# Mutating a nanobody against a bacterial plasmid stabilization protein

The target is a bacterial plasmid stabilization protein: MLSLDLTKDACKFWRSLDSKQYKQISNKILSLLEDPAPSDLKALQGNDQNFFRVDVGEFRIIYRIEASTLKLALIGRRNDDTVYKQFKRKY

The starting binder is a nanobody, numbered sequentially along its chain: EVQLVESGGGLVQTGGSLRLSCTASGSISDFIYMGWYRQVPGTQYELVAGIFERGVILYEDSVKGRFTISRDNAKNTLYLQMNSLKPEDTGMYYCAGLLISSRRMSWGQGTQVTVSS

Backbone model:
């Protein structure tokens, strides 16, 4: 079970969601702390910091693991290229 | 950073009840998420129950219907009411919280719960 550290952008996105989506993302975040490498885990192509992605409904979570901490970098809509572009601009 | 301190653990018979408390040095309303976790030494930590700032509550399946997580902002305290306790509920119980300002999880030192048969 990992500790959690979020970026400001990921936190803002999470807190802006409607009640149903907020619960969906909250549940996924907690499950990732218990199992950070779920069966649907994907490594992010072309990244040089070992980022991973998982999808949850219409959303995508991008994160990495550092020691005993899940570092949650971004939450966005999975079919929106802006999620990937935001990540690439930062990483 | 905010400190979390657990209390209310102890030895109890199967079928008994305990109420755990977690007090924060700051305001608990400043947390996005607070939760209770448990561990038997040498094993992984297990989520017991969590409560989010917007009232979303999640329970581990084995405790649903027996445990209740709640917050009292006036007392600045997170609670875990544990009813119908079983020997498998034995462990060290930790309070954790995700603070809005730092966006990092903080952990308490734990309180021991022992359920005898």
């Amino acid at each position: 079970m990992l500790s959690l550290d979020l970026t400001k952008d990921a936190c803002k996105f999470w807190r802006s969601l409607d009640s149903k989506q907020y619960k969906q993302i909250s549940n996924k975040i907690l499950s990732l702390l218990e199992d950070p490498a779920p069966s649907d885990l994907k490594a992010l192509q072309g990244n040089d910091q070992n980022f991973f992605r998982v999808d949850v409904g219409e959303f995508r979570i991008i994160y990495r693991i550092e020691a005993s901490t899940l570092k949650l970098a971004l939450i966005g809509r999975r079919n929106d290229d802006t999620v990937y572009k935001q990540f690439k601009r930062k990483y | 950073e905010v400190q979390l301190v657990e209390s209310g653990g102890g030895l109890v018979q199967t079928g008994g009840s305990l109420r755990l408390s977690c007090t924060a040095s700051g305001s608990i309303s400043d947390f996005i998420y607070m939760g209770w976790y448990r561990q038997v030494p040498g094993t992984q930590y297990e989520l017991v129950a969590g409560i989010f700032e917007r009232g979303v509550i999640l329970y581990e399946d084995s405790v649903k219907g027996r445990f209740t997580i709640s917050r009292d902002n006036a007392k600045n305290t997170l609670y875990l009411q544990m009813n119908s306790l079983k020997p498998e509920d034995t462990g060290m119980y930790y309070c954790a919280g995700l603070l809005i300002s730092s966006r990092r999880m903080s952990w308490g030192q734990g309180t021991q719960v022992t359920v005898s048969s």

All structures and effects here come from a prediction model, and real binding may differ.

The nanobody's CDR2 loop lies against the target's helical surface around Trp14, Tyr22 and Leu30. CDR3 pairs its backbone with the target's strand at Leu4 and Leu6, while framework aromatics cover target Met1. Each candidate adds mutations to the current lead, initially this design.

## Phenylalanine 52 to valine, leucine 98 to tryptophan, arginine 103 to tyrosine, arginine 104 to threonine

Phe52 and Leu98 both touch target Trp14, while Arg103 and Arg104 follow the strand. This candidate is predicted to bind about as well as the start, which stays the lead. The pose shifts and loses its backbone bonds to the strand, perhaps offset by new contacts from framework Tyr37 and CDR1's Tyr33.

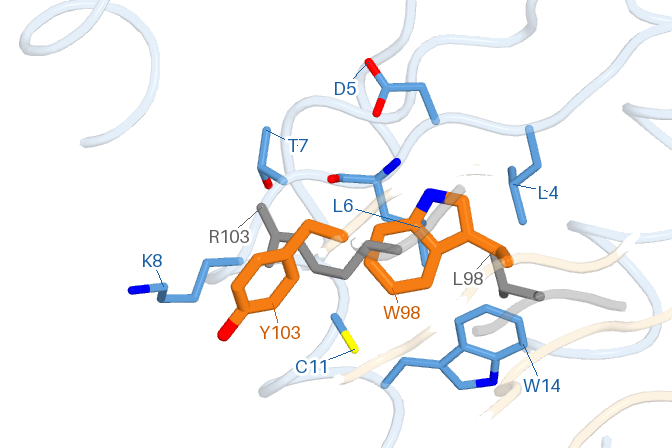
Arginine 103 to tyrosine and leucine 98 to tryptophan near target Leu6, Lys8 and Trp14, with old side chains gray, new ones orange and target residues blue. The close-ups each come from a single predicted structure, whose polar contacts are dashed; the text counts only contacts that most of the models share.

## Valine 56 to leucine, leucine 98 to phenylalanine

Val56 rests on target Tyr22 and Lys23, and Leu98 on target Leu4, Leu6 and Trp14. When the pair is modeled, the complex is destabilized. Leu56 keeps the same partners, while Phe98 loses Trp14, possibly because a rigid ring fits less well.

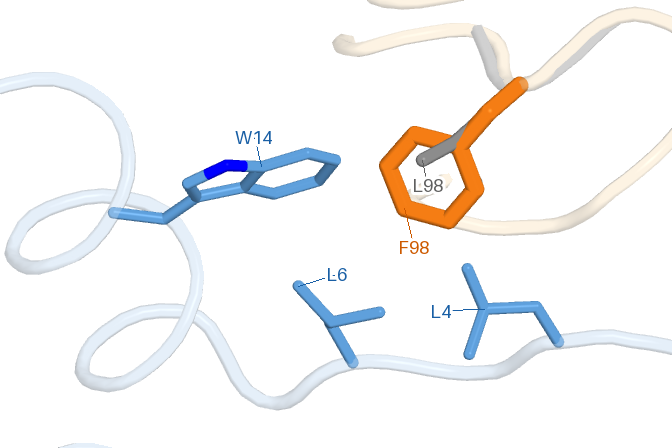
Leucine 98 to phenylalanine beside target Leu4, Leu6 and Trp14.

## Leucine 58 to histidine, leucine 98 to proline

CDR2's Leu58 contacts target Asn27 and Leu30, while Leu98 occupies the hydrophobic patch by the strand. For predicted binding, these mutations are highly detrimental, and no reliable pose emerges. Proline may distort the base of CDR3, though histidine could also contribute.

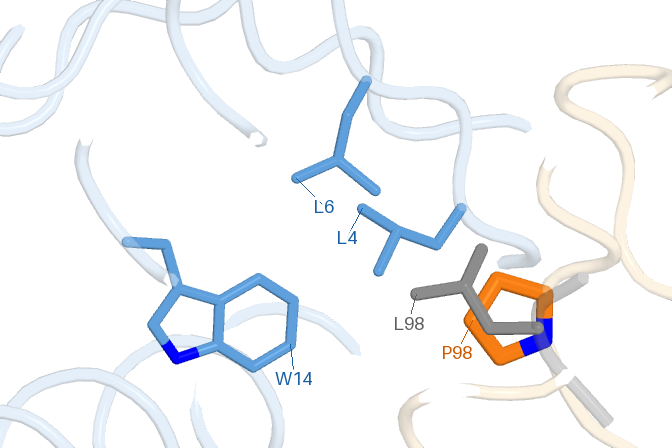
Leucine 98 to proline, overlaid on the earlier pose, near target Leu4, Leu6 and Trp14.

## Glutamate 53 to aspartate, leucine 58 to lysine

Glu53 forms a salt bridge with target Arg15, and Leu58 meets target Asn27 and Leu30. Versus the current lead, this candidate is predicted to bind better, and it takes over. The shorter Asp53 keeps the bridge and adds a hydrogen bond to target Tyr22, a plausible source of the gain. Lys58 still lies against Leu30.

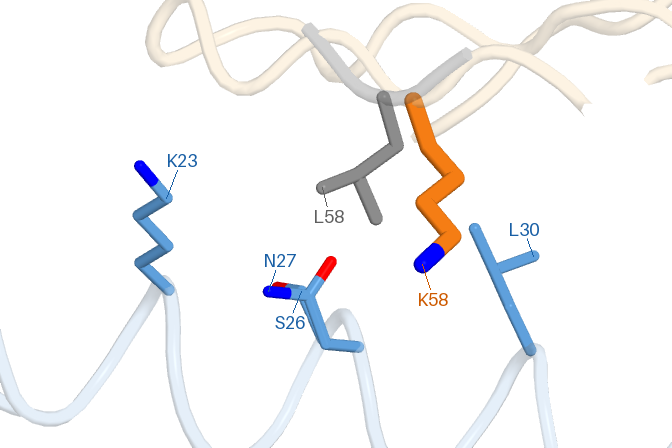
Leucine 58 to lysine beside target Asn27 and Leu30.

## Aspartate 53 to tyrosine, valine 56 to glycine

Asp53 bonds to target Arg15 and Tyr22, and Val56 covers target Tyr22 and Lys23. The modeled complex is severely destabilized, with no dependable placement. Removing a salt bridge and nearby packing together probably weakens CDR2's hold.

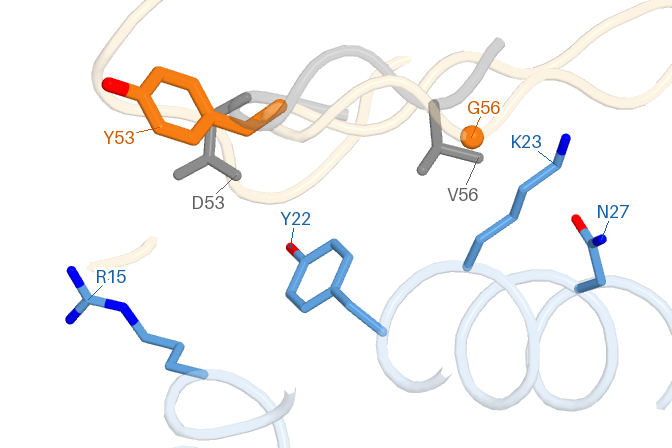
Valine 56 to glycine and aspartate 53 to tyrosine near target Arg15, Tyr22 and Lys23.

## Isoleucine 32 to leucine, lysine 58 to alanine

CDR1's Ile32 touches target Trp14 and Arg15, and Lys58 reaches target Leu30. The predicted effect is strongly detrimental. Leu32 keeps only Arg15, Ala58 has no lasting contact, and hydrogen bonds to target Ser3 and Glu34 disappear. Alanine is probably too short, but the mutations are not separated.

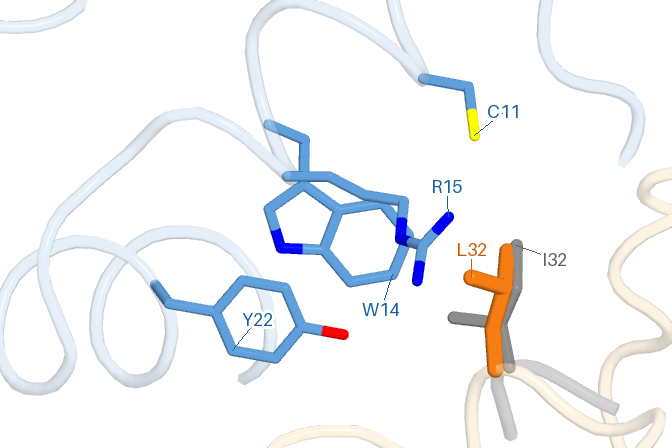
Isoleucine 32 to leucine near target Trp14 and Arg15.

## Arginine 54 to methionine, arginine 103 to asparagine

Arg54 hydrogen bonds to the target backbone at Arg15 and Leu17, while Arg103 spans target Leu6, Thr7, Lys8 and Cys11. This candidate is expected to bind far worse than the lead, and its pose is uncertain. Methionine's side chain cannot donate those bonds, and asparagine offers less packing surface.

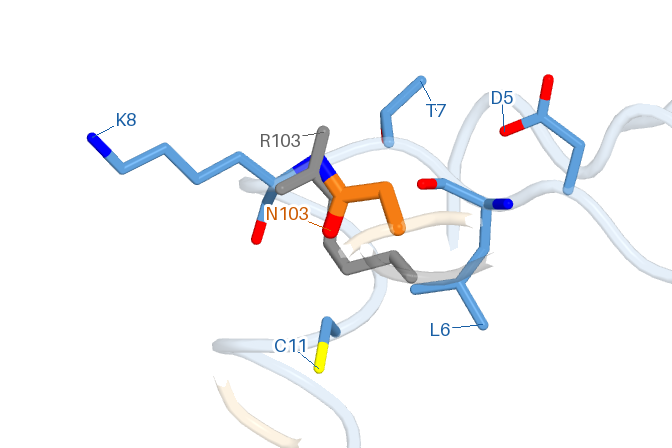
Arginine 103 to asparagine near target Leu6, Lys8 and Cys11.

## Aspartate 53 to tryptophan, valine 56 to tyrosine, arginine 103 to leucine, arginine 104 to lysine

Asp53 and Val56 flank target Tyr22, Arg103 bonds to target Leu6, and Arg104 pairs with target Asp5. Modeling these mutations stabilizes the complex, and the candidate becomes the lead.

Trp53 trades the salt bridge for packing on target Trp14, Arg15 and Tyr22. Tyr56 extends along the helix to Ser26 and hydrogen bonds to Asn27. Leu103 preserves the backbone pairing, and Lys104 the salt bridge. Broader aromatic coverage may explain the gain, although no mutation is isolated.

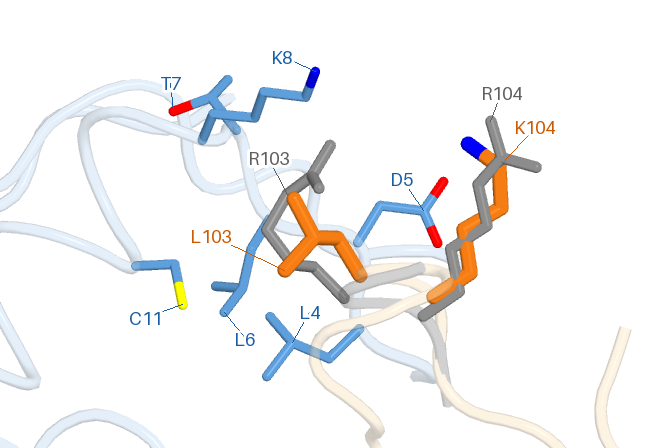
Arginine 103 to leucine and arginine 104 to lysine near target Asp5, Leu6 and Cys11.

## Arginine 54 to tryptophan, tyrosine 56 to glycine

Both original residues grip target Tyr22, and Arg54 also bonds to the backbone nearby. For predicted binding, the pair is very detrimental, leaving no trustworthy pose. Glycine removes the ring's packing, and tryptophan probably cannot reproduce arginine's hydrogen bonds.

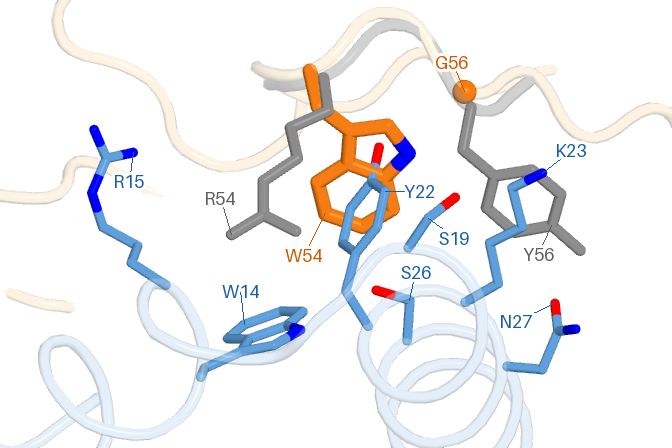
Arginine 54 to tryptophan and tyrosine 56 to glycine, overlaid on the earlier pose, near target Arg15, Tyr22 and Asn27.

## Phenylalanine 52 to glycine, tyrosine 56 to phenylalanine

Phe52 sits among target Trp14, Tyr22, Ser26 and Leu30, and Tyr56 bonds to target Asn27. Predicted binding is much worse than the lead's, without a credible pose. Emptying the central hydrophobic site seems likelier to matter than losing a hydroxyl.

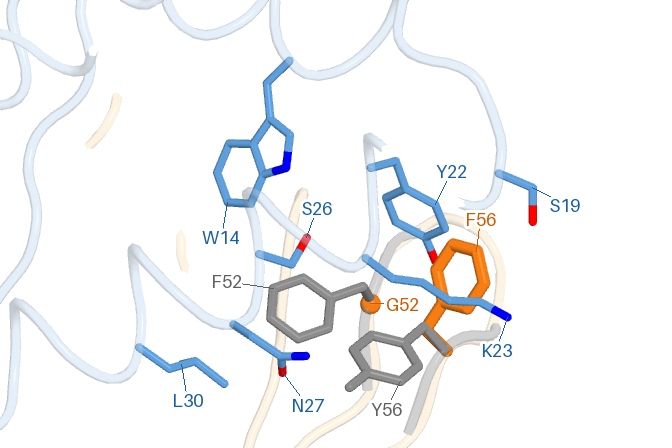
Tyrosine 56 to phenylalanine and phenylalanine 52 to glycine, overlaid on the earlier pose, near target Trp14, Tyr22 and Leu30.

## Phenylalanine 31 to leucine, tyrosine 56 to phenylalanine, leucine 98 to glycine, leucine 103 to proline

Phe31 grazes target Arg15, Tyr56 lines the helix, and both leucines contact target Leu6. In the model the complex is greatly destabilized and cannot be placed reliably. Proline lacks the amide hydrogen used in strand pairing, and glycine removes packing, so CDR3 is a likely cause.

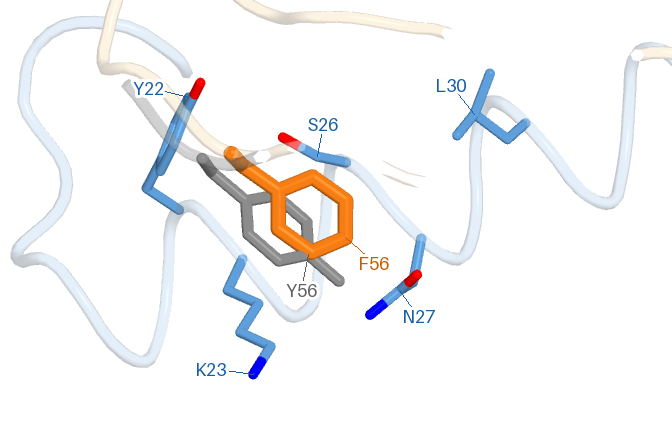
Tyrosine 56 to phenylalanine beside target Tyr22, Lys23 and Asn27.

## Tryptophan 53 to aspartate, leucine 103 to asparagine

Trp53 covers target Trp14, Arg15 and Tyr22, and Leu103 covers target Leu6, Lys8 and Cys11. These mutations are predicted to be detrimental. Asp53 restores the salt bridge and Asn103 keeps the backbone pairing, but packing on Trp14 and Lys8 thins. Burying surface appears more valuable here than the charge pair.

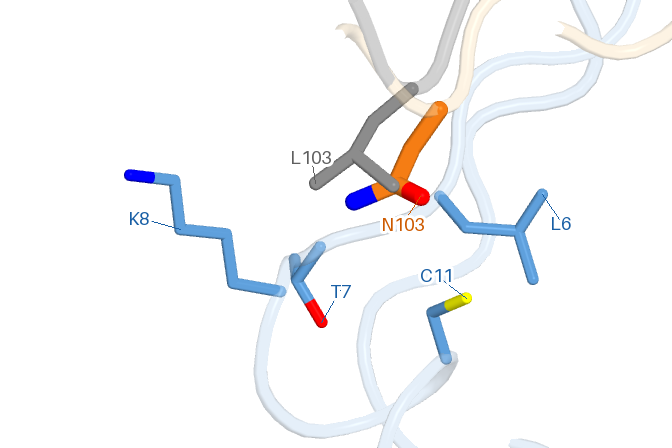
Leucine 103 to asparagine near target Leu6, Lys8 and Cys11.

## Phenylalanine 31 to glutamate, phenylalanine 52 to tyrosine

Phe31 only brushes target Arg15, whereas Phe52 fills the central site. Against the lead, the candidate is predicted to bind far worse, and no clear pose forms. A buried hydroxyl may be costly, or glutamate may unsettle CDR1.

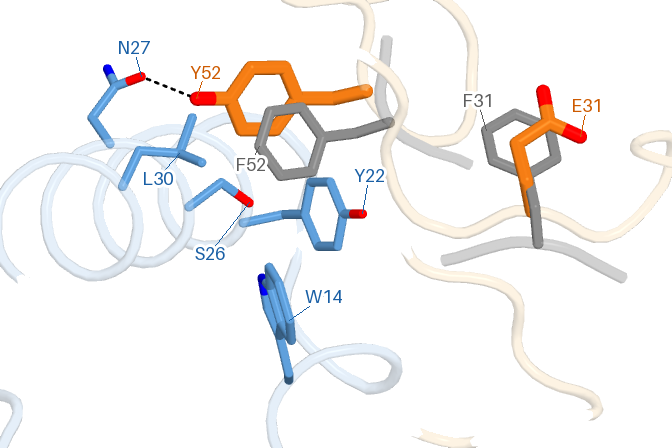
Phenylalanine 52 to tyrosine and phenylalanine 31 to glutamate, with target Trp14, Tyr22 and Leu30.

## Phenylalanine 31 to glutamate, phenylalanine 52 to methionine, tryptophan 53 to tyrosine, tyrosine 56 to glutamate

Phe31 is peripheral, while the CDR2 aromatics surround target Tyr22. Modeled together, the mutations sharply destabilize the complex and leave its arrangement unresolved. Dismantling the aromatic cluster is a plausible cause.

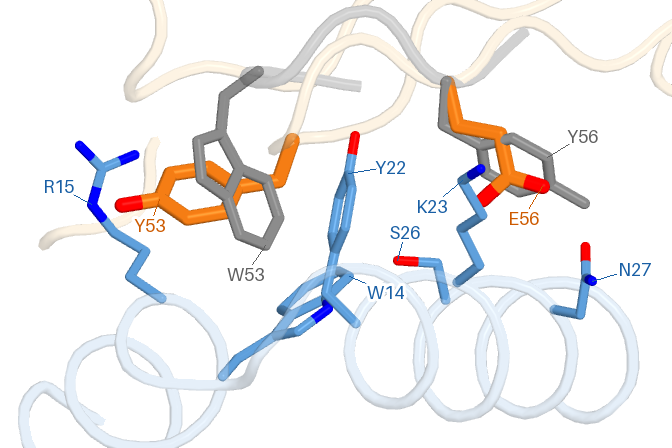
Tryptophan 53 to tyrosine and tyrosine 56 to glutamate, overlaid on the earlier pose, near target Trp14, Arg15 and Tyr22.

## Arginine 54 to lysine, isoleucine 100 to methionine

Arg54 bonds to the backbone of target Arg15 and Leu17, and CDR3's Ile100 leans on Arg15. For predicted binding, the pair is about neutral, so the lead stays. Lys54 keeps only the Leu17 bond of those, while Met100 also reaches target Cys11. A positively charged donor may suffice at position 54.

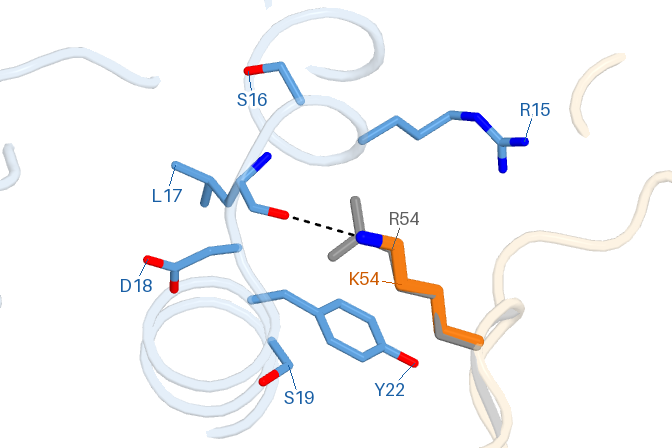
Arginine 54 to lysine near target Arg15, Leu17 and Tyr22.

## Isoleucine 32 to tyrosine, tyrosine 56 to phenylalanine

In the lead, Ile32 touches target Cys11 and Trp14, and Tyr56 bonds to target Tyr22 and Asn27. This candidate is expected to bind about equally well and is not carried forward. Tyr32 contacts target Cys11 and Arg15. Phe56 loses its hydrogen bonds but keeps its packing, suggesting that the ring matters most.

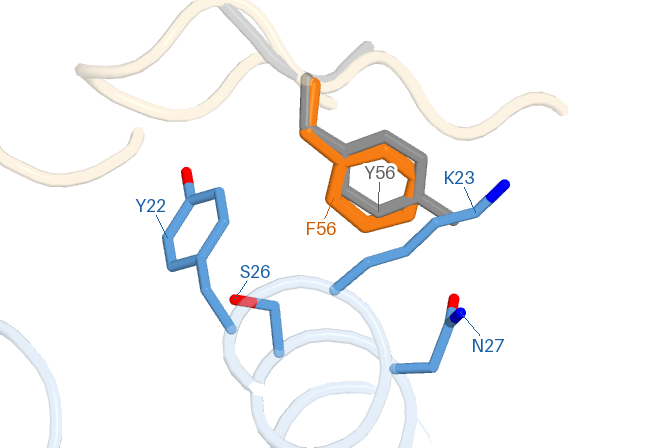
Tyrosine 56 to phenylalanine beside target Tyr22, Ser26 and Asn27.

## Leucine 98 to isoleucine, serine 102 to arginine

Leu98 rests on target Leu6, while its CDR3 neighbor Ser102 has no persistent contact. When both are modeled, the complex is stabilized, making this the lead. Ile98 touches target Leu4 instead, and Arg102 also makes no lasting contact, so the contacts do not explain the gain.

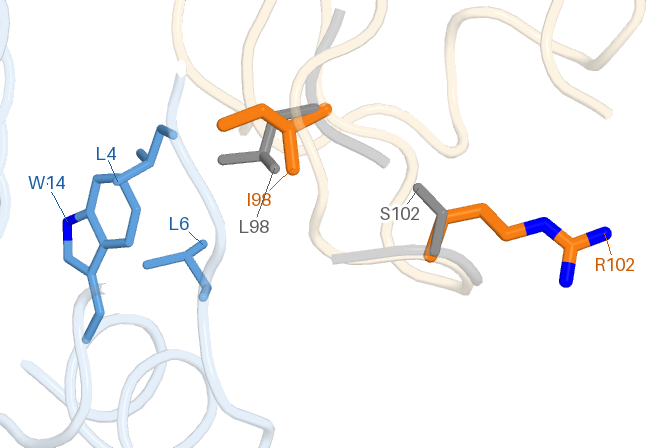
Leucine 98 to isoleucine and serine 102 to arginine, with target Leu4, Leu6 and Trp14.

## What this target wants

The best design overall is: EVQLVESGGGLVQTGGSLRLSCTASGSISDFIYMGWYRQVPGTQYELVAGIFWRGYIKYEDSVKGRFTISRDNAKNTLYLQMNSLKPEDTGMYYCAGILISRLKMSWGQGTQVTVSS

It carries Trp53, Tyr56, Lys58, Ile98, Arg102, Leu103 and Lys104. It is predicted to bind far better than the start, with a confidently modeled interface.

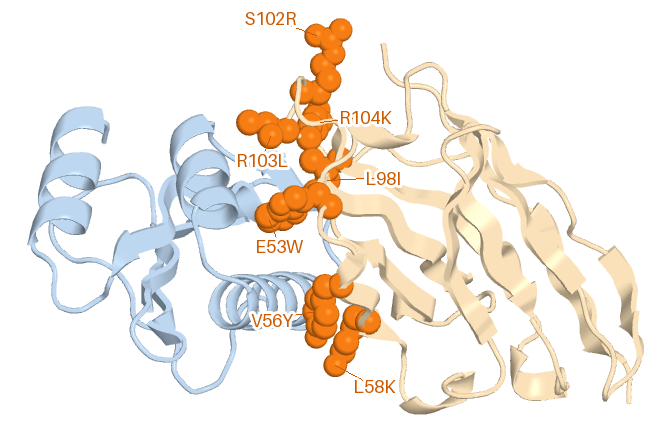
The final complex, with the target pale blue, the binder pale orange and side chains that differ from the start as orange spheres.

The predictions favor an aromatic CDR2 around target Trp14 and Tyr22: phenylalanine at binder position 52, tryptophan at 53, and tyrosine or phenylalanine at 56. They also favor arginine or lysine at 54 to bond to the target backbone, and a side chain at 58 long enough to reach target Leu30.

In CDR3, they favor aliphatic residues at 98 and 103, with the backbone at 103 and 105 paired to target Leu6 and Leu4. Framework aromatics stay over target Met1.

They disfavor proline at 98 or 103, glycine at 52, 56 or 98, and uncharged replacements at 54. These mutations were all modeled in combinations, so each individual preference remains an inference.